# Design review: a minibinder for an archaeal cupin

The target is an archaeal Cupin 2 conserved barrel domain protein.

Target sequence: MEVVRFNEMEEFNTPEGIMKPLFVSEKIAVIYLKIPAGLKVEPHSHPRDGAMIVTKGRVKLNDVELKAYDFAYISANFEVGMECEEKAEAILISVNPGYKSLDELKSILRRFEK

Starting binder sequence: SARERLLELLKDPKNLEDYRAIVGNRRGEIGEAEVTEEEIEALTDEEYEDDLAVLRFVVENGWFV

Structure prediction before any mutation:
């Protein structure tokens, strides 16, 4: 059993919001996301399955609104865009991520800030 | 070289869009920044390495959302 303390985890500024990576394993990655008001992510696809659960506010995936605790599973290669009119928070899950460790993910996230 | 590989990736309009978002974030902007060909050609070797690493990650894995 591995336990992560949310308040001890580092945050990073990225084009998709403020990200707090919580956990990375071979099977999943878990990232907390704070989404600024007005953010729009154009439709795109991922080579891996992903998921989102909204924890605060609302997020629109394509034309579908997700409110707090709504959950979306997004199959690999499915085109999805995101719109967020007001500040929101969510948990992102990546299935079989292309990075191997929390340190690798943090290294990548730091490069976005440089 | 990192320069050659970055420029090759940027030939795809989708990758260029992603790159402009990366630059915009670095400048503290929401959305895409205007990035000229002259600005790209003026990058240092270290900047080419950093930009290539981030863009390649986005190309291979997609954005996080």
């Amino acid at each position: 059993m591995e336990v992560v303390r949310f308040n001890e985890m580092e945050e990073f500024n990225t084009p998709e919001g403020i990200m707090k990576p919580l956990f990375v394993s071979e099977k999943i990655a878990v990232i907390y996301l704070k989404i600024p008001a007005g953010l729009k992510v154009e439709p795109h696809s991922h080579p891996r399955d992903g998921a989102m659960i909204v924890t605060k506010g609302r997020v629109k995936l394509n034309d579908v609104e997700l409110k707090a605790y709504d959950f979306a599973y997004i199959s690999a290669n499915f085109e999805v865009g995101m719109e967020c009119e007001e500040k929101a928070e969510a948990i992102l899950i990546s299935v079989n991520p292309g990075y191997k460790s929390l340190d690798e993910l943090k290294s990548i996230l730091r490069r976005f800030e440089k | 070289s990192a320069r050659e590989r970055l420029l090759e990736l940027l030939k795809d309009p989708k990758n260029l869009e992603d790159y402009r978002a990366i630059v915009g974030n670095r400048r503290g902007e929401i959305g895409e920044a205007e990035v000229t060909e002259e600005e790209i050609e003026a990058l240092t070797d270290e900047e080419y390495e950093d930009d290539l690493a981030v863009l390649r990650f986005v190309v291979e894995n997609g954005w996080f959302v």

All structures here are models, and every effect on binding comes from a computed interface score rather than an experiment.

## Helix 4 and the tail

Trial 1 made Asp50Glu/Phe57Tyr/Asn61Thr in the binder's helix 4. Asp50 had formed a salt bridge with target Arg111, Phe57 had rested against target Tyr99 and Ile108, and Asn61 had only grazed the target. The variant was predicted to bind worse than the starting baseline. It had no reliable pose, so the cause could not be traced.

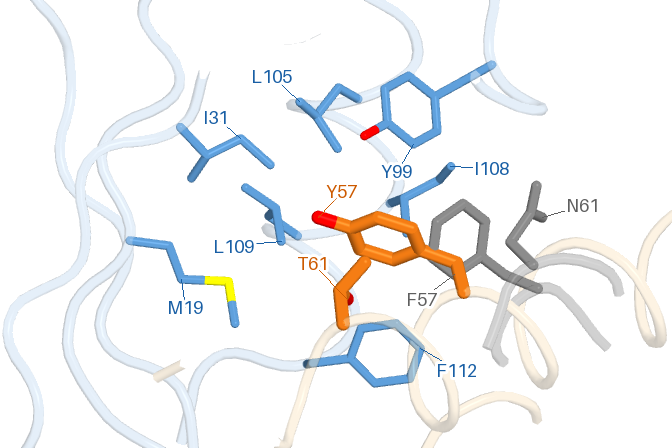
Phe57Tyr/Asn61Thr near target Tyr99, Leu105 and Ile108, with old side chains gray, new ones orange and target residues blue. Dashes in these pictures mark polar contacts in a single prediction; the text goes by what most predictions agree on, which may be fewer bonds.

Trial 2 combined Ile30Pro/Glu60Arg/Val65Leu. Ile30, in a loop, and Glu60, in helix 4, had scarcely reached the target, while Val65, ending the binder's tail, had touched target Glu16 and Met82. Predicted to bind better, this design became the baseline. Pro30 and Arg60 made no lasting contact, but Leu65 added target Leu33, Val41 and Leu92 while losing a backbone hydrogen bond to His46. Fuller occupation of that hydrophobic pocket was the likeliest benefit, though leucine was not tested alone.

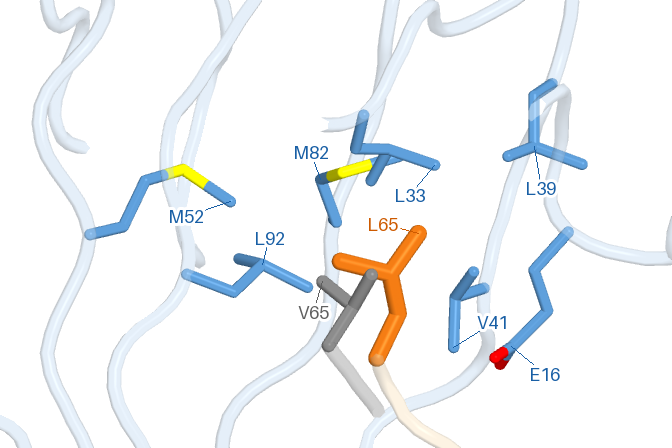
Val65Leu among target Leu33, Val41, Met82 and Leu92.

Trial 3 introduced Asn25Leu/Arg60Glu/Trp63Phe. Asn25, in helix 2, had hydrogen-bonded to the target backbone at Asn13 and Phe112, and Arg60 had no regular partner. Trp63, in the tail, had lain against target Pro15, Glu16 and Phe112. The score was about level, and the baseline stayed. Leu25 touched only target Glu16, Phe63 shifted to His44, and Glu60 reached Arg48 and Gly98, so new contacts may have offset the lost ones.

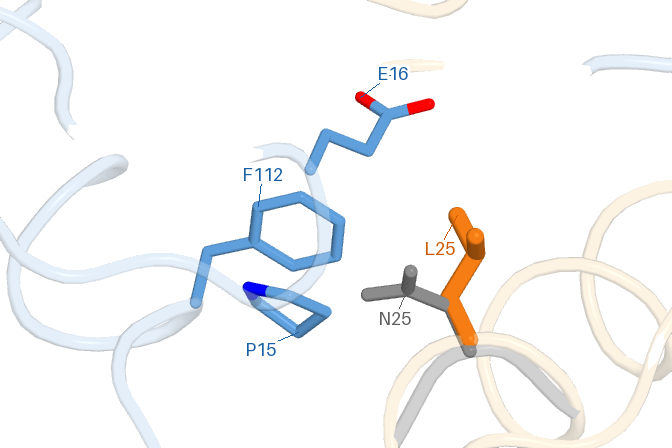
Asn25Leu near target Pro15, Glu16 and Phe112, with the old binder laid onto the new pose.

In trial 4, Asn25Trp/Trp63Ala/Leu65Tyr replaced the same hydrogen-bonding asparagine and tryptophan, along with the pocket leucine. The result was inferior by the score and was dropped. Trp25 lay against the target without the hydrogen bonds, and Ala63 hardly made contact. Tyr65 moved toward target Met19, Ile31 and His46, while binder Phe64 lost several contacts. The tail appeared to have been reseated, perhaps because tyrosine was too bulky for leucine's place.

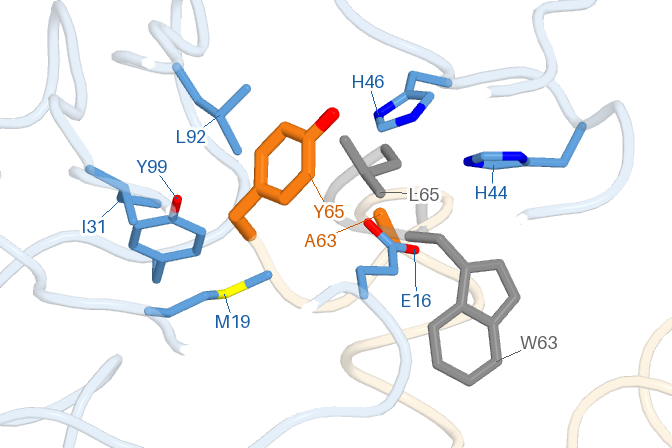
Leu65Tyr/Trp63Ala near target Met19, Ile31, His46 and Leu92, with the old binder laid onto the new pose.

Trial 5 tested Val54Ile/Phe64Ile/Leu65Asn. Val54, in helix 4, had touched target Arg111 and Phe112. Phe64, beside the pocket leucine, had nestled among target Met19, Ile31, Leu105 and Leu109. This variant was predicted to bind far worse and was discarded. No dependable pose emerged, but removing the ring and putting an amide in a hydrophobic pocket could each have weakened the tail's hold.

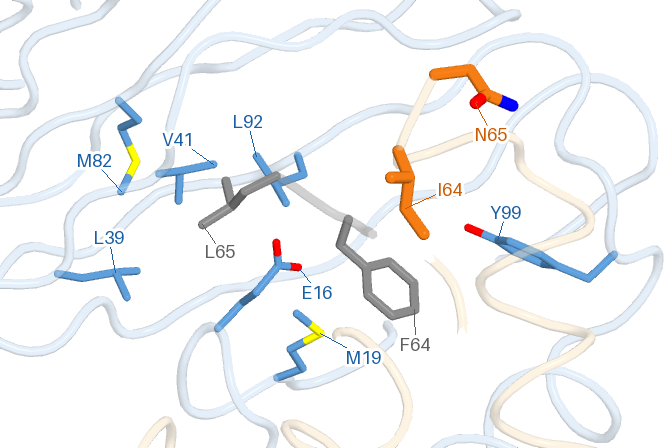
Leu65Asn/Phe64Ile near target Met19, Val41, Met82 and Leu92, with the variant laid onto the earlier pose.

Trial 6 changed that ring alone, with Phe64Met. It was inferior by the score, leaving the baseline in place. Met64 kept target Met19, Ile31 and the backbone bond to Glu16 and added Tyr99, but lost Leu105 and Leu109. A slim, flexible chain apparently could not span both sides of the site as the broad ring had.

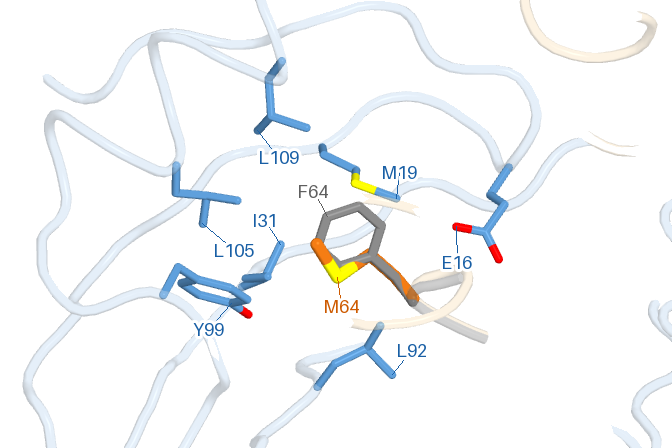
Phe64Met among target Met19, Ile31, Tyr99, Leu105 and Leu109.

## The helices and the tail pocket

Trial 7 made Ala42Ser in helix 3, where alanine had no sustained target contact. Predicted binding was essentially unchanged, and the change was not kept. Serine also stayed clear of the target, which probably explained the indifference.

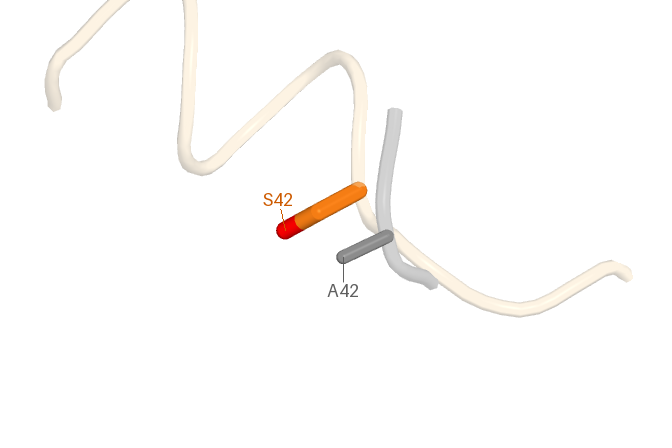
Ala42Ser, with no target residue close enough to draw.

Trial 8 tried Asp50Glu/Phe64Tyr/Leu65Ile. Asp50 had paired with target Arg111 and Lys114, and the two tail residues had filled their hydrophobic sites. The design proved far inferior by the score and was set aside. Its pose was uncertain. A buried hydroxyl at 64 or branching near the backbone at 65 might have fitted poorly, but neither was separated from the change at 50.

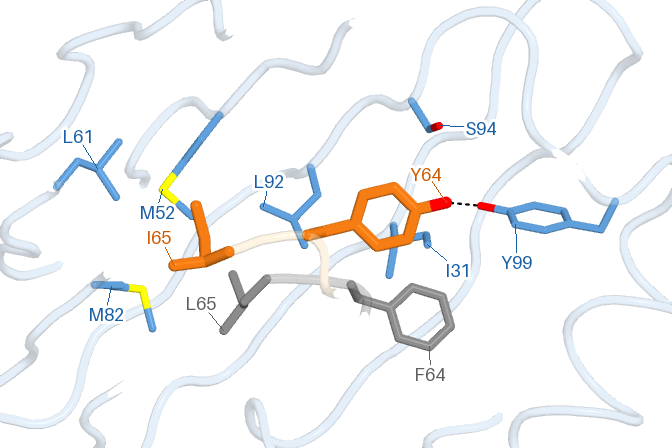
Leu65Ile/Phe64Tyr near target Ile31, Met82, Leu92 and Tyr99.

Trial 9 applied Ile22Pro/Arg26Phe/Phe57Leu. In helix 2, Ile22 had touched target Phe112 and Arg26 had hydrogen-bonded to the backbone of target Lys114, while Phe57 had met target Tyr99 and Ile108. The variant was predicted to bind much worse, so the baseline stood. No trustworthy pose was found. Proline may have disrupted helix 2, although the loss of a hydrogen-bond donor and a smaller residue at 57 were also suspects.

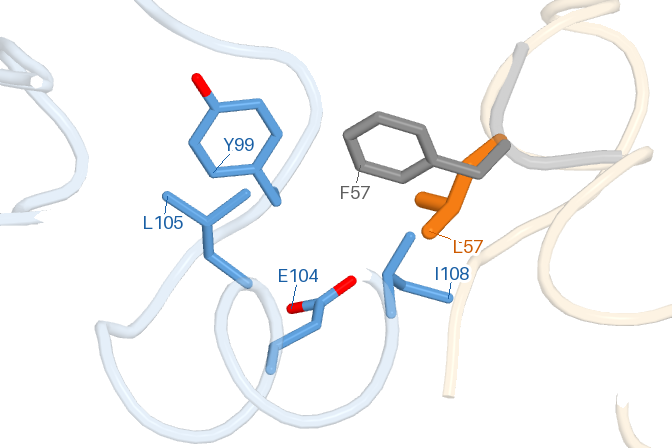
Phe57Leu near target Tyr99, Leu105 and Ile108, with the variant laid onto the earlier pose.

Trial 10, Arg26Ala/Val54Ile/Leu65Gln, altered the binder's contacts with target Lys114, the Arg111 and Phe112 patch, and the tail pocket. It too was far inferior by the score and was rejected. The model could not place it with confidence. As with asparagine, a polar side chain at 65 was a plausible cause, but both of those variants also carried Val54Ile.

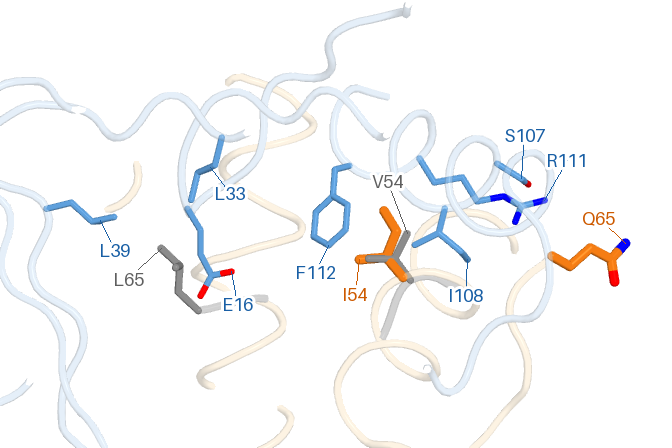
Leu65Gln/Val54Ile near target Leu33, Leu39, Arg111 and Phe112, with the variant laid onto the earlier pose.

Trial 11 paired Leu6Phe/Arg56Glu, in helices 1 and 4, where neither residue had held a target contact. The design was superior by the score and replaced the baseline. Neither new side chain engaged the target either. Elsewhere, binder Arg26 gained target Arg111 and Glu113, Val58 regained target Phe112, and Val54 lost target Arg111. The effect may have been indirect, and the contacts did not explain it.

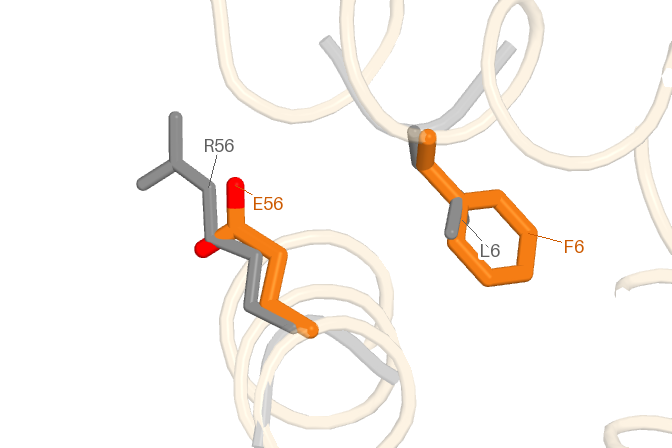
Leu6Phe/Arg56Glu, with no target residue within drawing range.

Trial 12 brought Glu17Lys/Val58Met/Val59Ile. Val58, in helix 4, had touched target Phe112, whereas its neighbor Val59 and Glu17 in helix 2 had no steady partners. The variant was predicted to bind far better, and all three changes were carried forward. Of the new residues, only Met58 met the target, again at Phe112. Binder Val54, Phe57 and Arg60 gained target Arg111, Leu105 and Arg48, respectively, though two contacts were lost elsewhere. Methionine's reach may have helped seat helix 4, but its share of the gain was unknown.

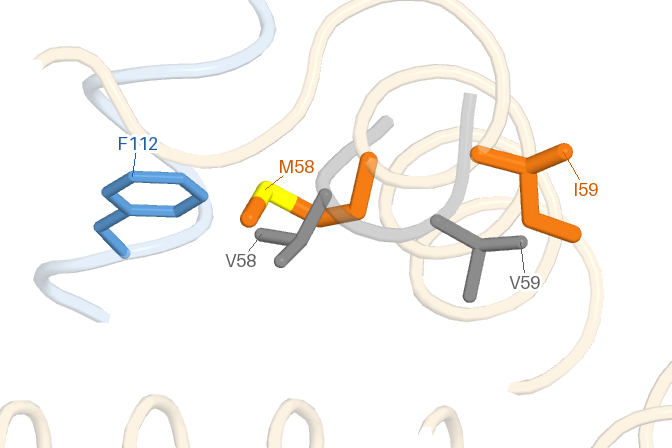
Val58Met/Val59Ile, shown with target Phe112.

Trial 13 made Asn25Met/Phe64Ile/Leu65Asn, replacing the asparagine bonded to the target backbone and both residues in the tail's hydrophobic sites. Predicted binding was far worse, and the baseline was retained. There was no credible pose. The same tail pair had appeared in trial 5 with a different third change, which strengthened the inference that it was harmful.

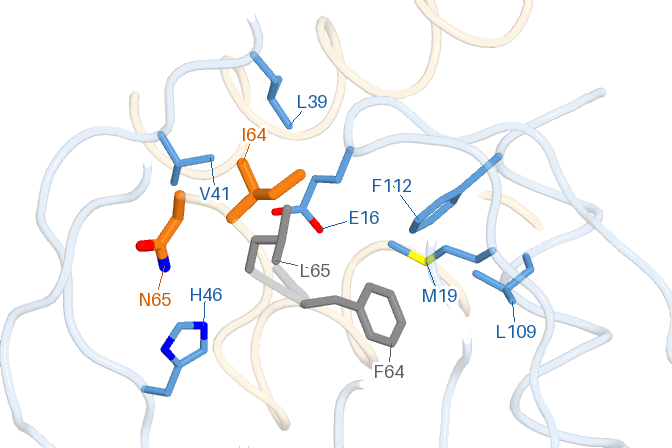
Phe64Ile/Leu65Asn near target Met19, Val41 and Leu109, with the variant laid onto the earlier pose.

## Around the target's C-terminal helix

Trial 14 combined Asn25Phe/Asp50Glu/Trp63Phe. Asn25 had bonded to target Asn13 and Phe112, Asp50 had paired with target Arg111, and Trp63 had covered target Pro15, Glu16 and Phe112. The variant was far inferior by the score and went no further. Phe25 made no hydrogen bonds, Glu50 switched to target Lys114, and Phe63 lost target Pro15. Trial 3 had tolerated both Phe63 and the loss of Asn25, so Glu50, the bulky ring at 25 or the combination may have been responsible.

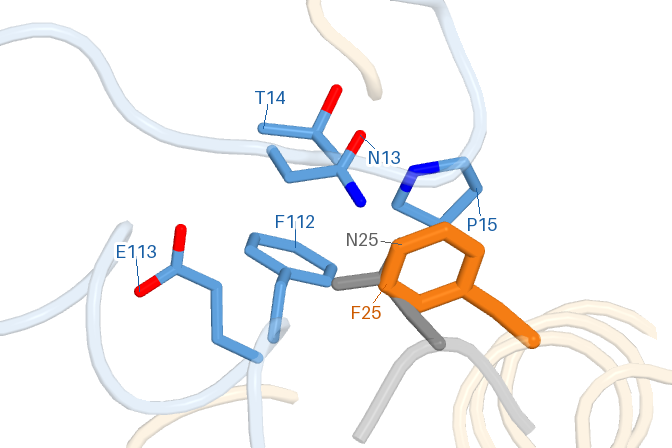
Asn25Phe beside target Asn13, Thr14, Pro15 and Phe112.

Trial 15 made the single change Asp50Gln, at the residue that had packed against target Arg111 and formed a salt bridge with it. This design was predicted to bind better and became the baseline. Gln50 kept the packing without the bridge. With the binder's acidic Glu47 and Asp51 nearby, the charge may have been redundant, although the contacts alone did not account for the gain.

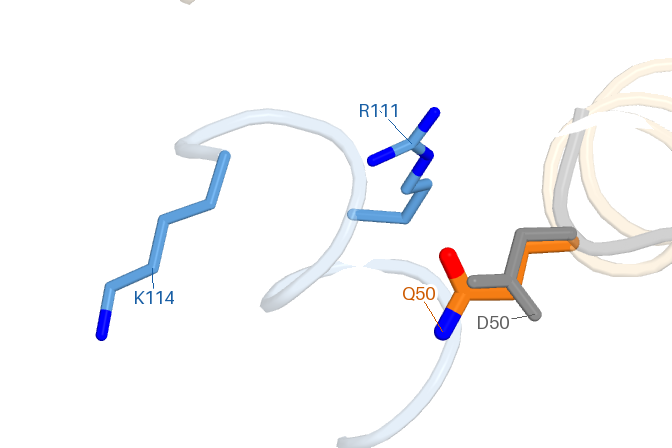
Asp50Gln beside target Arg111 and Lys114.

Trial 16 tested Ala21Gly/Glu47Arg/Gln50Asn. Ala21, in helix 2, had brushed target Pro15, and Glu47 and Gln50, in helix 4, had both lain against target Arg111. Far inferior by the score, the variant was dropped. Its pose was unreliable. Arg47 may have repelled Arg111, glycine may have loosened the helix, or asparagine may have been too short.

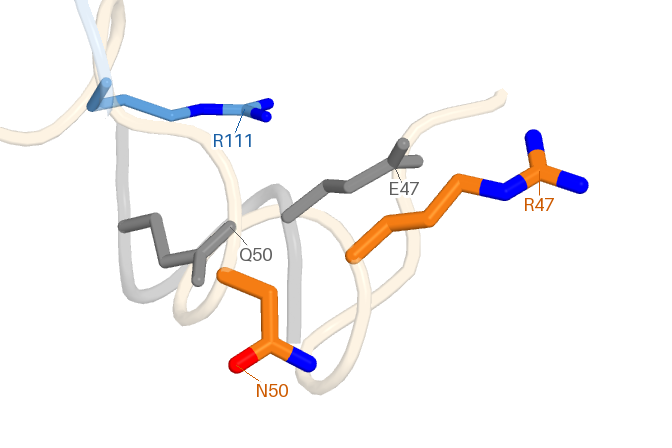
Gln50Asn/Glu47Arg near target Arg111, with the variant laid onto the earlier pose.

Trial 17 introduced Arg26Lys/Glu47Trp/Asp51Ala. All three had engaged target Arg111: Arg26 through a hydrogen bond to its backbone, Glu47 by packing and Asp51 through a salt bridge. The design was predicted to bind far worse and was not adopted. The model settled on no clear pose. Removing two acids while keeping a positive charge at 26 probably made the surface less welcoming to that arginine.

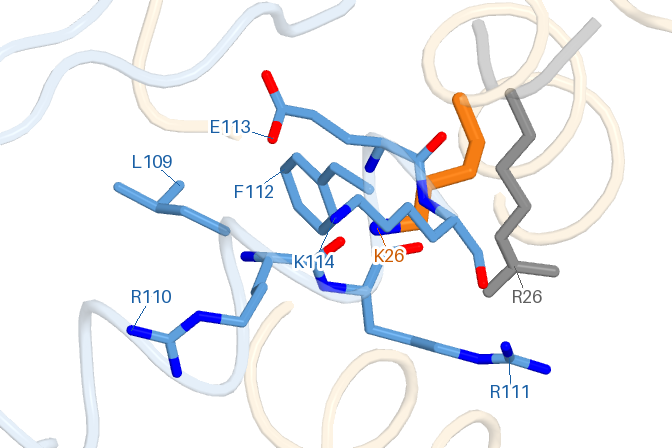
Arg26Lys near target Arg111, Glu113 and Lys114, with the variant laid onto the earlier pose.

Trial 18 made Ala53Met/Phe57Tyr in helix 4. Ala53 had just reached target Ile108, and Phe57 had sat against target Tyr99, Leu105 and Ile108. The pair was inferior by the score, so the baseline held. Met53 added packing on target Ser107 and Ile108, and Tyr57 kept the ring's partners, leaving the decline unexplained by contacts. A hydroxyl in this hydrophobic patch may have been costly, consistent with trial 1, but Tyr57 was never tested alone.

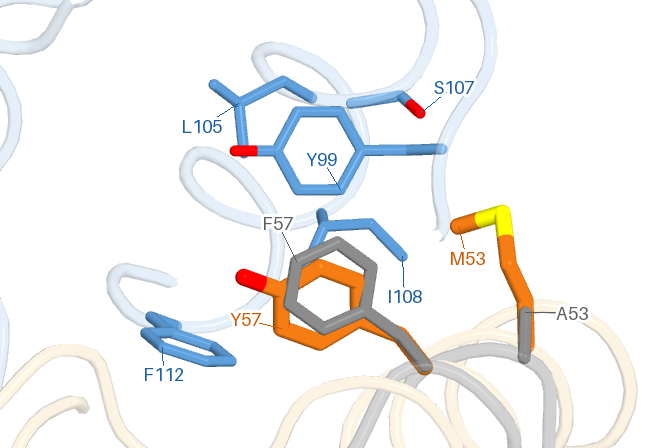
Phe57Tyr/Ala53Met near target Tyr99, Leu105, Ser107 and Ile108.

## The resulting interface

The best design came from trial 15. It carried Leu6Phe/Glu17Lys/Ile30Pro/Asp50Gln/Arg56Glu/Val58Met/Val59Ile/Glu60Arg/Val65Leu, had a confidently modelled interface and was predicted to bind far better than the start.

Final binder sequence: SARERFLELLKDPKNLKDYRAIVGNRRGEPGEAEVTEEEIEALTDEEYEQDLAVLEFMIRNGWFL

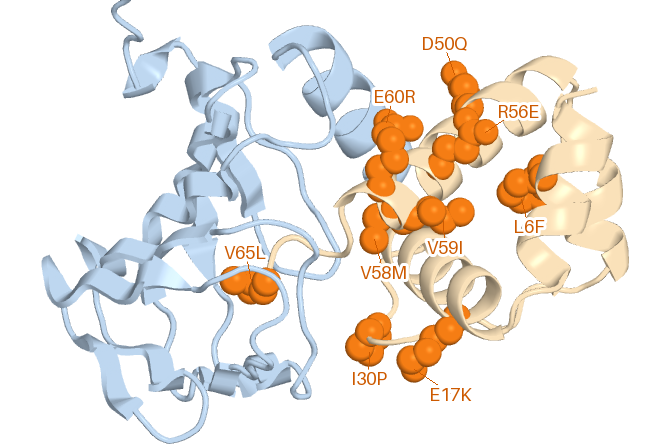
The whole final complex, with the target pale blue, the binder pale orange and side chains that differ from the start as orange spheres.

The predictions favored a hydrophobic tail. Binder position 64 suited phenylalanine, spanning target Met19, Ile31, Leu105 and Leu109, and position 65 suited leucine, reaching target Leu33, Val41, Met82 and Leu92. Both also hydrogen-bonded to target Glu16 through their backbones. Trp63 covered target Pro15 and Phe112, though phenylalanine was tolerated there in one setting.

The target's C-terminal helix was best met by nonpolar Val54, Phe57 and Met58, with binder Ile22 also against target Phe112. Around target Arg111, the favored arrangement was neutral Gln50 with acidic Glu47 and Asp51. Binder Asn25, Arg26, Arg60 and Asn61 supplied hydrogen bonds to the target backbone, and Arg60 ultimately paired with target Glu104.

The predictions argued against methionine at 64 and, less directly, against polar or β-branched residues at 64 and 65, aromatics at 25, glutamate at 50, isoleucine at 54, tyrosine at 57 and removal of the acids facing target Arg111. Only Asp50Gln and Phe64Met isolated an interface position, so the other preferences remained inferences from combined changes.